Student: The target is a sugar O-acetyltransferase from Lactobacillaceae.

Target sequence: MINTQDIALKADARLIEQNQRLLRHLNTTRQGHAEIKQLLNEIIGRPLAEGTMIRPPFYTELGRNISIGHHVLINSNVTLSDFNFIIIGNYVEIDSGAMLLTSSFRFNRQKEPERWTAPIIIKDHVKIGSRVIIQPDVTIGENSIITAGTIVNSKVSANTIINSH

Starting minibinder: SILEQVIEQIEQFMKVYEDNKDIYKILKKALKKVKKVKKEGGSKDDLKDLLDTLKDLKDEVKRKFNDFMVIRFFELLIFIIEEML

Co-folded model of the target and the binder:
């Protein structure tokens, strides 16, 4: 059965293909700091904000569904799987290997598996530890800390420390 | 149905803008129109009117806020409705 996610993917097929070529170039070729910044600006579709840095390798689907505030650090091997929107505030740190996943599977009304998507929102001053997994439809409140290795599948209130243990 | 899924997508996206009253109101107008079209059976004339409404709302966002995420969201909705026609 065709759903709106399938229709959206059809609409974005060319953009996805272009973005994957840019990402391959970014992640497989040694480049100077200025060239890395230029490629990232093209991948995101807008200039990175003041003080914001993304360390390759970096992975996205479209790039264009990502909004990133100023003074954000995204460490190497981070995946922003932006089939739906990913909104990252200011002064956010995302450590190596973290995955923000806006797509997952659920059962439809006919009890058949279907892919679905929902946004992810990371508020200001959030710190996301190494190899954290953020699932679709999650908001992480400001000033919160998600410790390494945690899987987050529901809203996190502001000023909260979440750990996997 | 496709219109039910569009409603769900608008409701999810409104959460992103719950603190921006102006954009939230624009999204609510889109939501209200989609719900009305769904309730009335989704005729081609109603879908064309919905499409015109979505384009007007997109243009309003572009003029007033130039918010690229909201503009892109409306572009996706417009594409979905065009595929129904």
């Amino acid at each position: 059965m065709i759903n709106t996610q399938d229709i959206a993917l059809k609409a974005d097929a060319r953009l996805i293909e272009q973005n994957q070529r840019l990402l391959r170039h970014l992640n497989t070729t040694r480049q100077g700091h200025a060239e890395i910044k230029q490629l990232l600006n093209e991948i995101i579709g807008r200039p990175l904000a003041e003080g914001t840095m993304i360390r390759p390798p970096f992975y996205t689907e479209l790039g264009r569904n990502i909004s990133i505030g100023h003074h954000v650090l995204i460490n190497s091997n981070v995946t922003l799987s932006d089939f739906n929107f990913i909104i990252i505030g200011n002064y956010v740190e995302i450590d190596s290997g973290a995955m923000l996943l806006t797509s997952s599977f659920r059962f439809n009304r006919q009890k058949e598996p279907e892919r679905w998507t929902a946004p992810i929102i990371i508020k200001d001053h959030v710190k996301i530890g190494s190899r954290v997994i953020i699932q679709p439809d999650v908001t992480i409140g400001e000033n919160s800390i998600i410790t390494a290795g945690t899987i987050v599948n529901s809203k996190v209130s502001a000023n909260t420390i979440i750990n996997s243990h | 149905s496709i219109l039910e899924q569009v409603i769900e997508q608008i409701e999810q996206f409104m959460k992103v803008y719950e603190d921006n009253k102006d954009i939230y109101k624009i999204l609510k107008k889109a939501l209200k129109k989609v719900k009305k079209v769904k309730k009335e059976g989704g005729s081609k004339d109603d879908l064309k009117d919905l499409l015109d409404t979505l384009k007007d709302l997109k243009d309003e966002v572009k003029r007033k806020f130039n918010d690229f995420m909201v503009i892109r969201f409306f572009e996706l909705l417009i594409f979905i409705i065009e595929e129904m026609l």

Tutor: All structures and binding outcomes here are computed predictions, with no measured affinities behind them.

Student: What does Met69Ile do to the binder?

Tutor: Met69, in helix 4, rests against the target's Asn65, Ser67 and Phe85. With isoleucine, predicted binding is greatly reduced, and the binder cannot be placed reliably. A shorter, branched side chain may fit less readily than flexible methionine in this design.

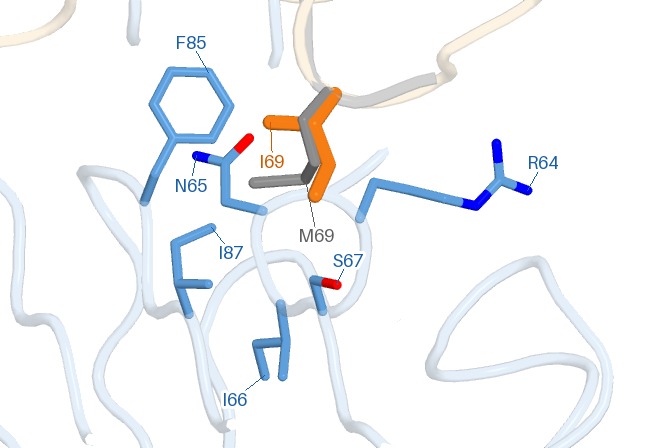
Met69Ile overlaid on the earlier pose, with the old side chain gray, the new one orange, and target residues including Asn65, Ser67 and Phe85 blue. Throughout, dashed lines are the polar contacts of just the one model drawn; the text goes by what most predictions agree on, which may be fewer bonds.

Student: What about Arg72His?

Tutor: Arg72, also in helix 4, forms a salt bridge with target Asp12, hydrogen-bonds to Asn65, and lies against Arg64 and Phe85. The mutant ranks far lower, with no dependable binding position. Histidine is shorter and mostly uncharged, so it probably cannot maintain that network.

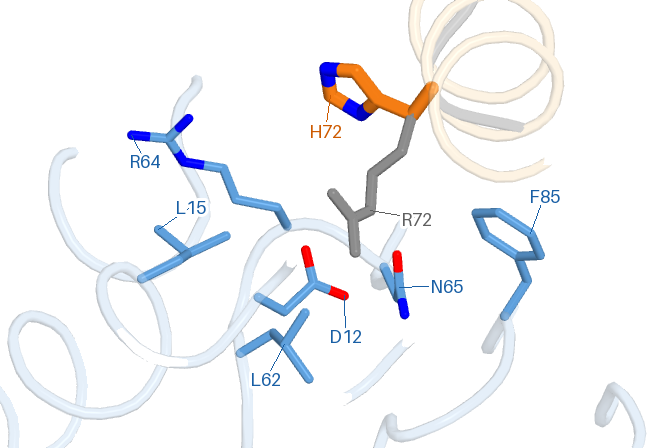
Arg72His overlaid on the earlier pose, near target Asp12, Arg64, Asn65 and Phe85.

Student: And Gln9Leu?

Tutor: Gln9, in helix 1, only grazes target Thr4. Predicted affinity decreases sharply, and the arrangement of the complex becomes uncertain. So light a contact hardly explains this, though the site may need glutamine's polar amide.

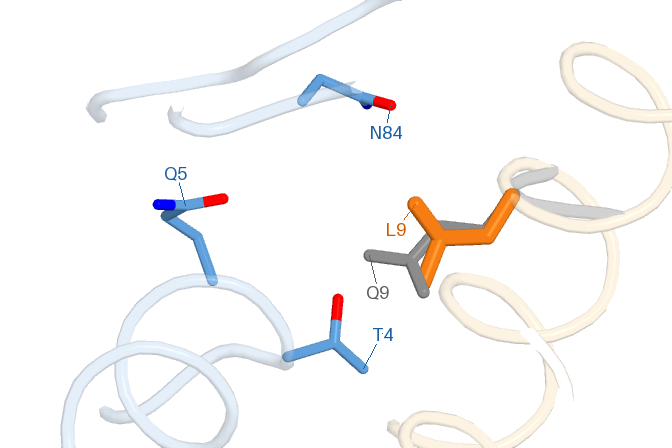
Gln9Leu overlaid on the earlier pose, near target Thr4, Gln5 and Asn84.

Student: How does Gln9Ile compare?

Tutor: It replaces the same glutamine beside target Thr4 and is predicted to be very damaging, again leaving the placement unresolved. Neither leucine nor isoleucine has a side chain that can hydrogen-bond, which suggests that polarity matters here.

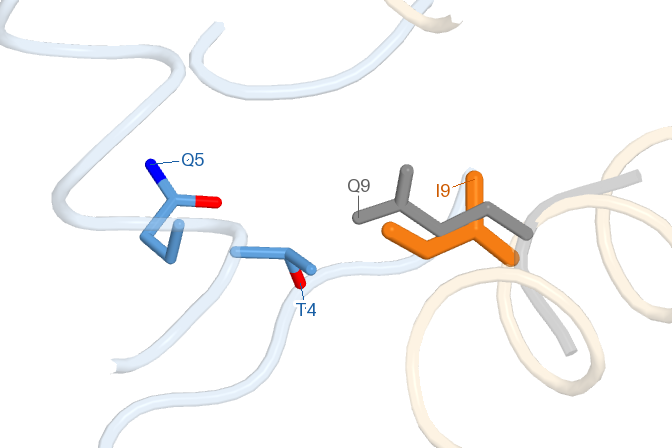
Gln9Ile beside target Thr4 and Gln5.

Student: What happens with Phe13Trp?

Tutor: Phe13, in helix 1, sits against Phe85 in a target loop. This mutant ranks lower. Tryptophan keeps that contact, and binder Gln9 gains a hydrogen bond to the backbone of target Thr117. However, binder Val16 loses target Ile87, and binder Asp19 loses its salt bridge to Lys123. The larger ring may nudge the helix out of place.

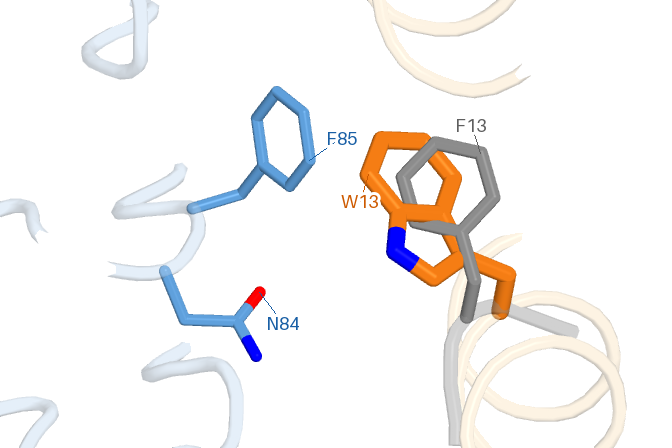
Phe13Trp beside target Asn84 and Phe85.

Student: And Val16Ile?

Tutor: Val16, further along helix 1, meets a hydrophobic patch formed by target Ile87, Pro119 and Ile121. Predicted binding is improved, making this the running best. Isoleucine keeps the same partners, and its extra carbon probably fills the patch better. The gain comes despite losing the salt bridge between binder Asp19 and target Lys123.

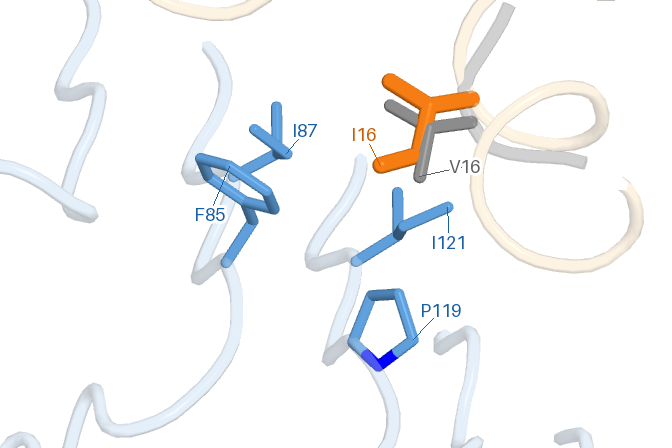
Val16Ile among target Phe85, Ile87, Pro119 and Ile121.

Student: With Ile16 in place, what does Phe13Asn do?

Tutor: It removes the ring that lies against target Phe85. Predicted affinity decreases steeply, and no trustworthy pose emerges. A small polar amide is probably a poor partner for that aromatic surface.

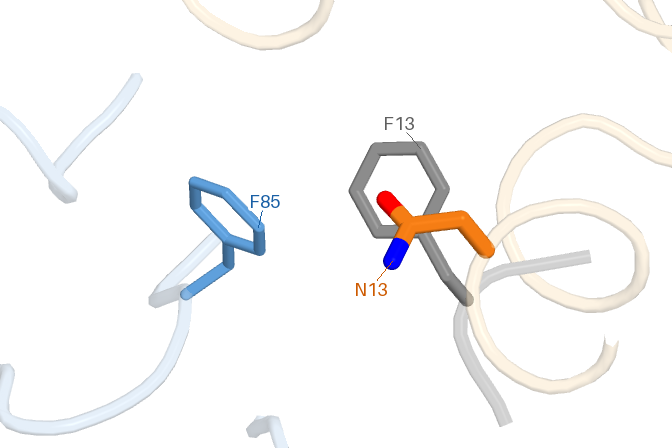
Phe13Asn beside target Phe85.

Student: How about Arg72Phe?

Tutor: In the running best, Arg72 still pairs with target Asp12, hydrogen-bonds to Asn65, and touches Arg64 and Phe85. The change is predicted to be highly damaging, and the docking becomes uncertain. Phenylalanine offers a surface for packing but neither charge nor hydrogen bonds, which this site seems to need.

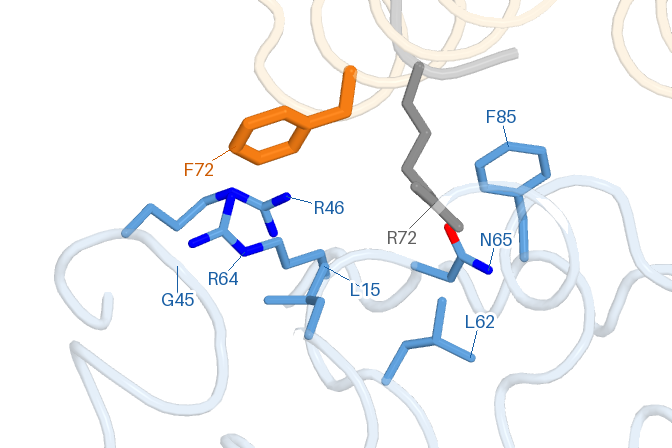
Arg72Phe near target Leu62, Arg64, Asn65 and Phe85.

Student: And Arg72Trp?

Tutor: The same links to target Asp12, Asn65, Arg64 and Phe85 are at stake. The mutant ranks far below the running best and has no reliable placement. Tryptophan can donate a hydrogen bond, but like histidine and phenylalanine, it lacks arginine's flexible reach and dependable positive charge, the likely common cause.

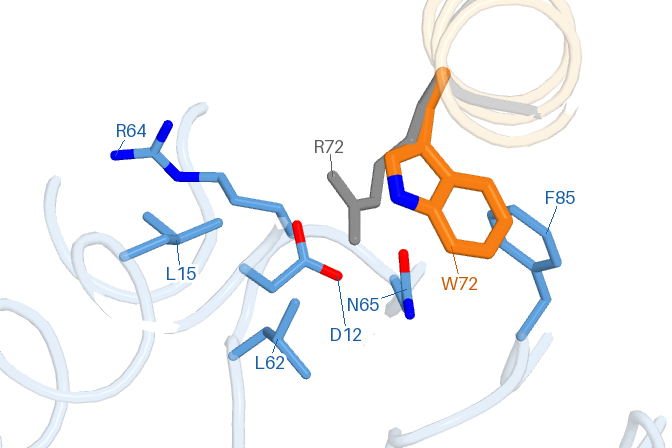
Arg72Trp overlaid on the earlier pose, near target Asp12, Arg64, Asn65 and Phe85.

Student: What does Leu76Val do?

Tutor: Leu76, in helix 4, brushes target Ala8, Asp12 and Phe85. Predicted binding is reduced. Valine retains only a faint touch on Ala8, so leucine's length may help close the gap to the target. Valine is also generally less suited to helices.

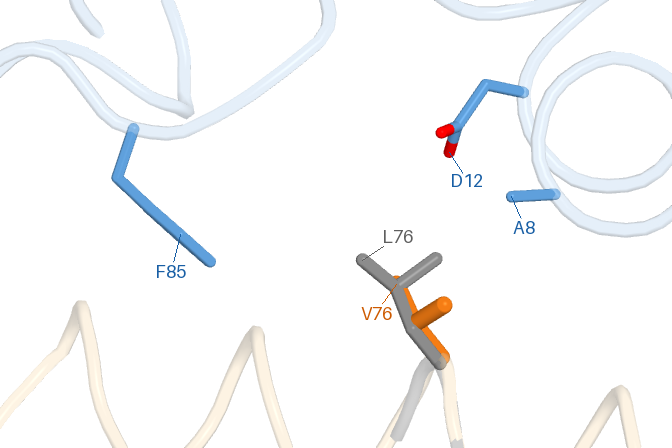
Leu76Val near target Ala8, Asp12 and Phe85.

Student: What about Met69Ile on the design carrying Ile16?

Tutor: Here too, Met69 contacts target Asn65, Ser67 and Phe85. Predicted affinity decreases greatly. The binder adopts a different pose, with Ile69 against target Ser81 and Leu101, which suggests that isoleucine supports the original arrangement poorly in this background.

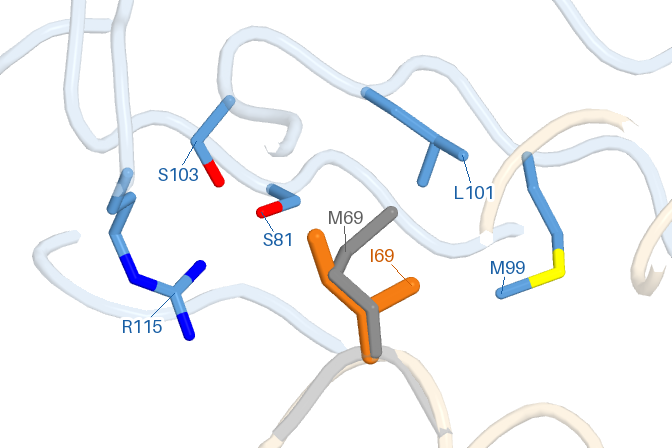
Met69Ile with the two binders superimposed, near target Ser81, Met99 and Leu101.

Student: How does Val6Ile/Phe13Gly fare?

Tutor: In helix 1, Val6 grazes target Thr4, while Phe13 leans on Phe85. The pair ranks much lower. Ile6 still only grazes Thr4, Gly13 makes no lasting contact, and binder Arg72 loses its contact with Phe85. Removing the ring and loosening the helix with glycine is a plausible cause, but the effects of the two changes cannot be separated.

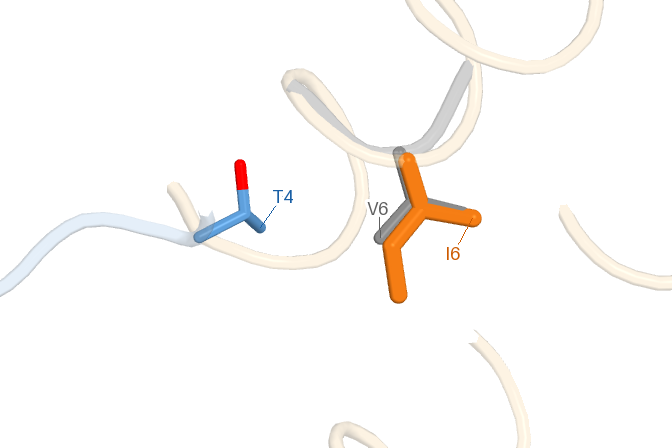
The Val6Ile change beside target Thr4.

Student: And Phe68Tyr?

Tutor: Phe68, in helix 4, lies against target Arg46 and Arg64. The change is predicted to be advantageous and joins Ile16 in the running best. Tyrosine keeps both contacts, and binder Ile2 now touches the target's own Ile2. A ring with a hydroxyl may suit these polar surroundings better, though no new hydrogen bond appears to explain the gain.

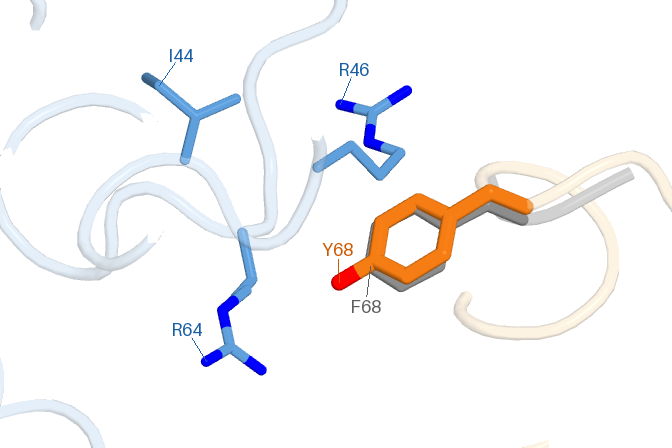
Phe68Tyr near target Ile44, Arg46 and Arg64.

Student: With Tyr68 next door, what does Met69Ile do?

Tutor: Met69 now touches target Asn65, Ile66, Ser67 and Phe85. The mutant ranks lower. Isoleucine keeps these contacts except for Ile66. In the binder's helix 1, Gln9 trades a hydrogen bond with target Asn84 for one with Thr4, Gln12 loses Ala118, and Lys15 loses its salt bridge to Asp137. The branched side chain may shift how the whole binder sits.

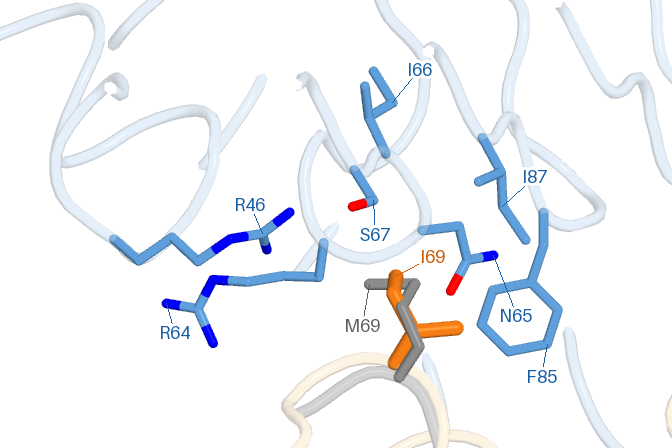
Met69Ile near target Asn65, Ile66, Ser67 and Phe85.

Student: What about Met69Ile/Glu75Ser?

Tutor: Met69 starts with those same partners, while Glu75, also in helix 4, has no persistent contact with the target. Predicted affinity increases, and both changes enter the running best. Ile69 touches target Asn65, Ser67, Phe85 and now Ile87, but not Ile66, and binder Gln9 loses its hydrogen bond to Asn84.

Only Ser75 distinguishes this from the previous mutant, so it helps when Ile69 is present. It makes no lasting target contact either, which leaves the reason unclear, and its effect alongside Met69 is unknown.

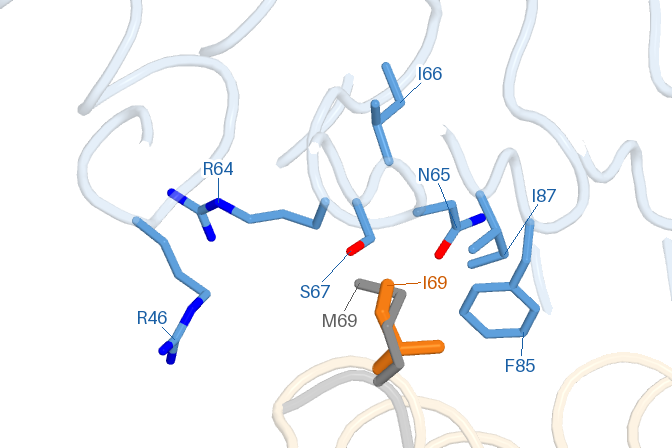
The Met69Ile change near target Asn65, Ser67, Phe85 and Ile87.

Student: And Gln12Leu?

Tutor: Gln12, in helix 1, rests on target Ala118. Predicted binding is improved, so this becomes the running best. Leucine keeps that contact, while binder Gln9 gains hydrogen bonds to target Asn84 and the backbone of Thr117. A nonpolar side chain probably suits alanine's methyl group better and may settle the helix against the target.

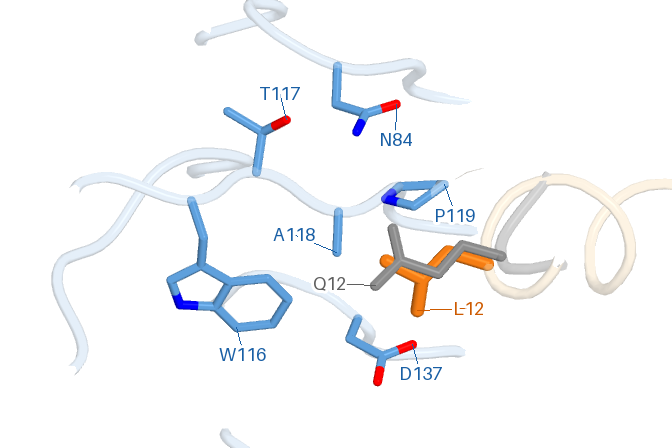
Gln12Leu near target Asn84, Thr117, Ala118 and Pro119.

Student: Which design is best overall?

Tutor: The one carrying Gln12Leu/Val16Ile/Phe68Tyr/Met69Ile/Glu75Ser. It ranks far above the start, and its interface is predicted with confidence.

Final sequence: SILEQVIEQIELFMKIYEDNKDIYKILKKALKKVKKVKKEGGSKDDLKDLLDTLKDLKDEVKRKFNDYIVIRFFSLLIFIIEEML

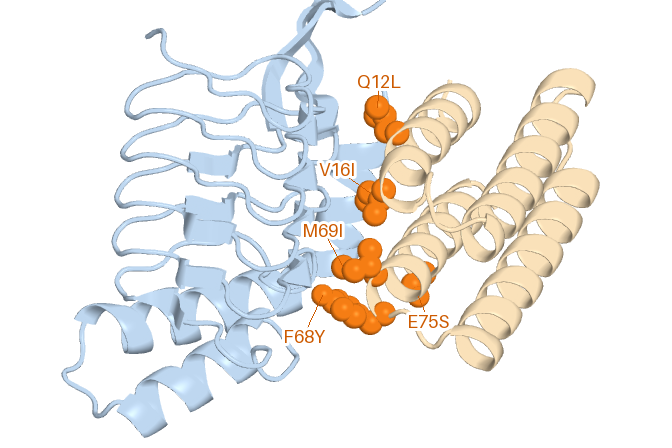
The whole final complex, with the target pale blue, the binder pale orange, and side chains that differ from the start as orange spheres.

Student: So what does this target want from a binder?

Tutor: The predictions favor binder helices 1 and 4 closing around target Phe85. Phe13, Ile69, Arg72 and Phe73 all touch it, and Arg72 also supplies the charge for target Asp12 and a hydrogen bond to Asn65. Nearby, they favor nonpolar side chains: Leu12 on target Ala118, and Ile16 on Ile87, Pro119 and Ile121. Polar groups are preferred at Gln9, facing target Asn84 and Thr117, and at Tyr68, beside Arg46.

Other binder contacts appear throughout or in the final model but are not probed by any change. Ile2 and Gln5 meet target Asn3 and Thr4, and Phe79 and Ile80 cover Ile7. Binder Glu4, Glu8, Lys15 and Glu83 form salt bridges with target Arg109, Arg106, Asp137 and Lys10, respectively.

In the binder, the predictions argue against rings in place of Arg72, leucine or isoleucine at 9, a bulkier ring or a small side chain at 13, and shortening Leu76 to valine. At 69, they favor keeping methionine unless isoleucine comes with Ser75.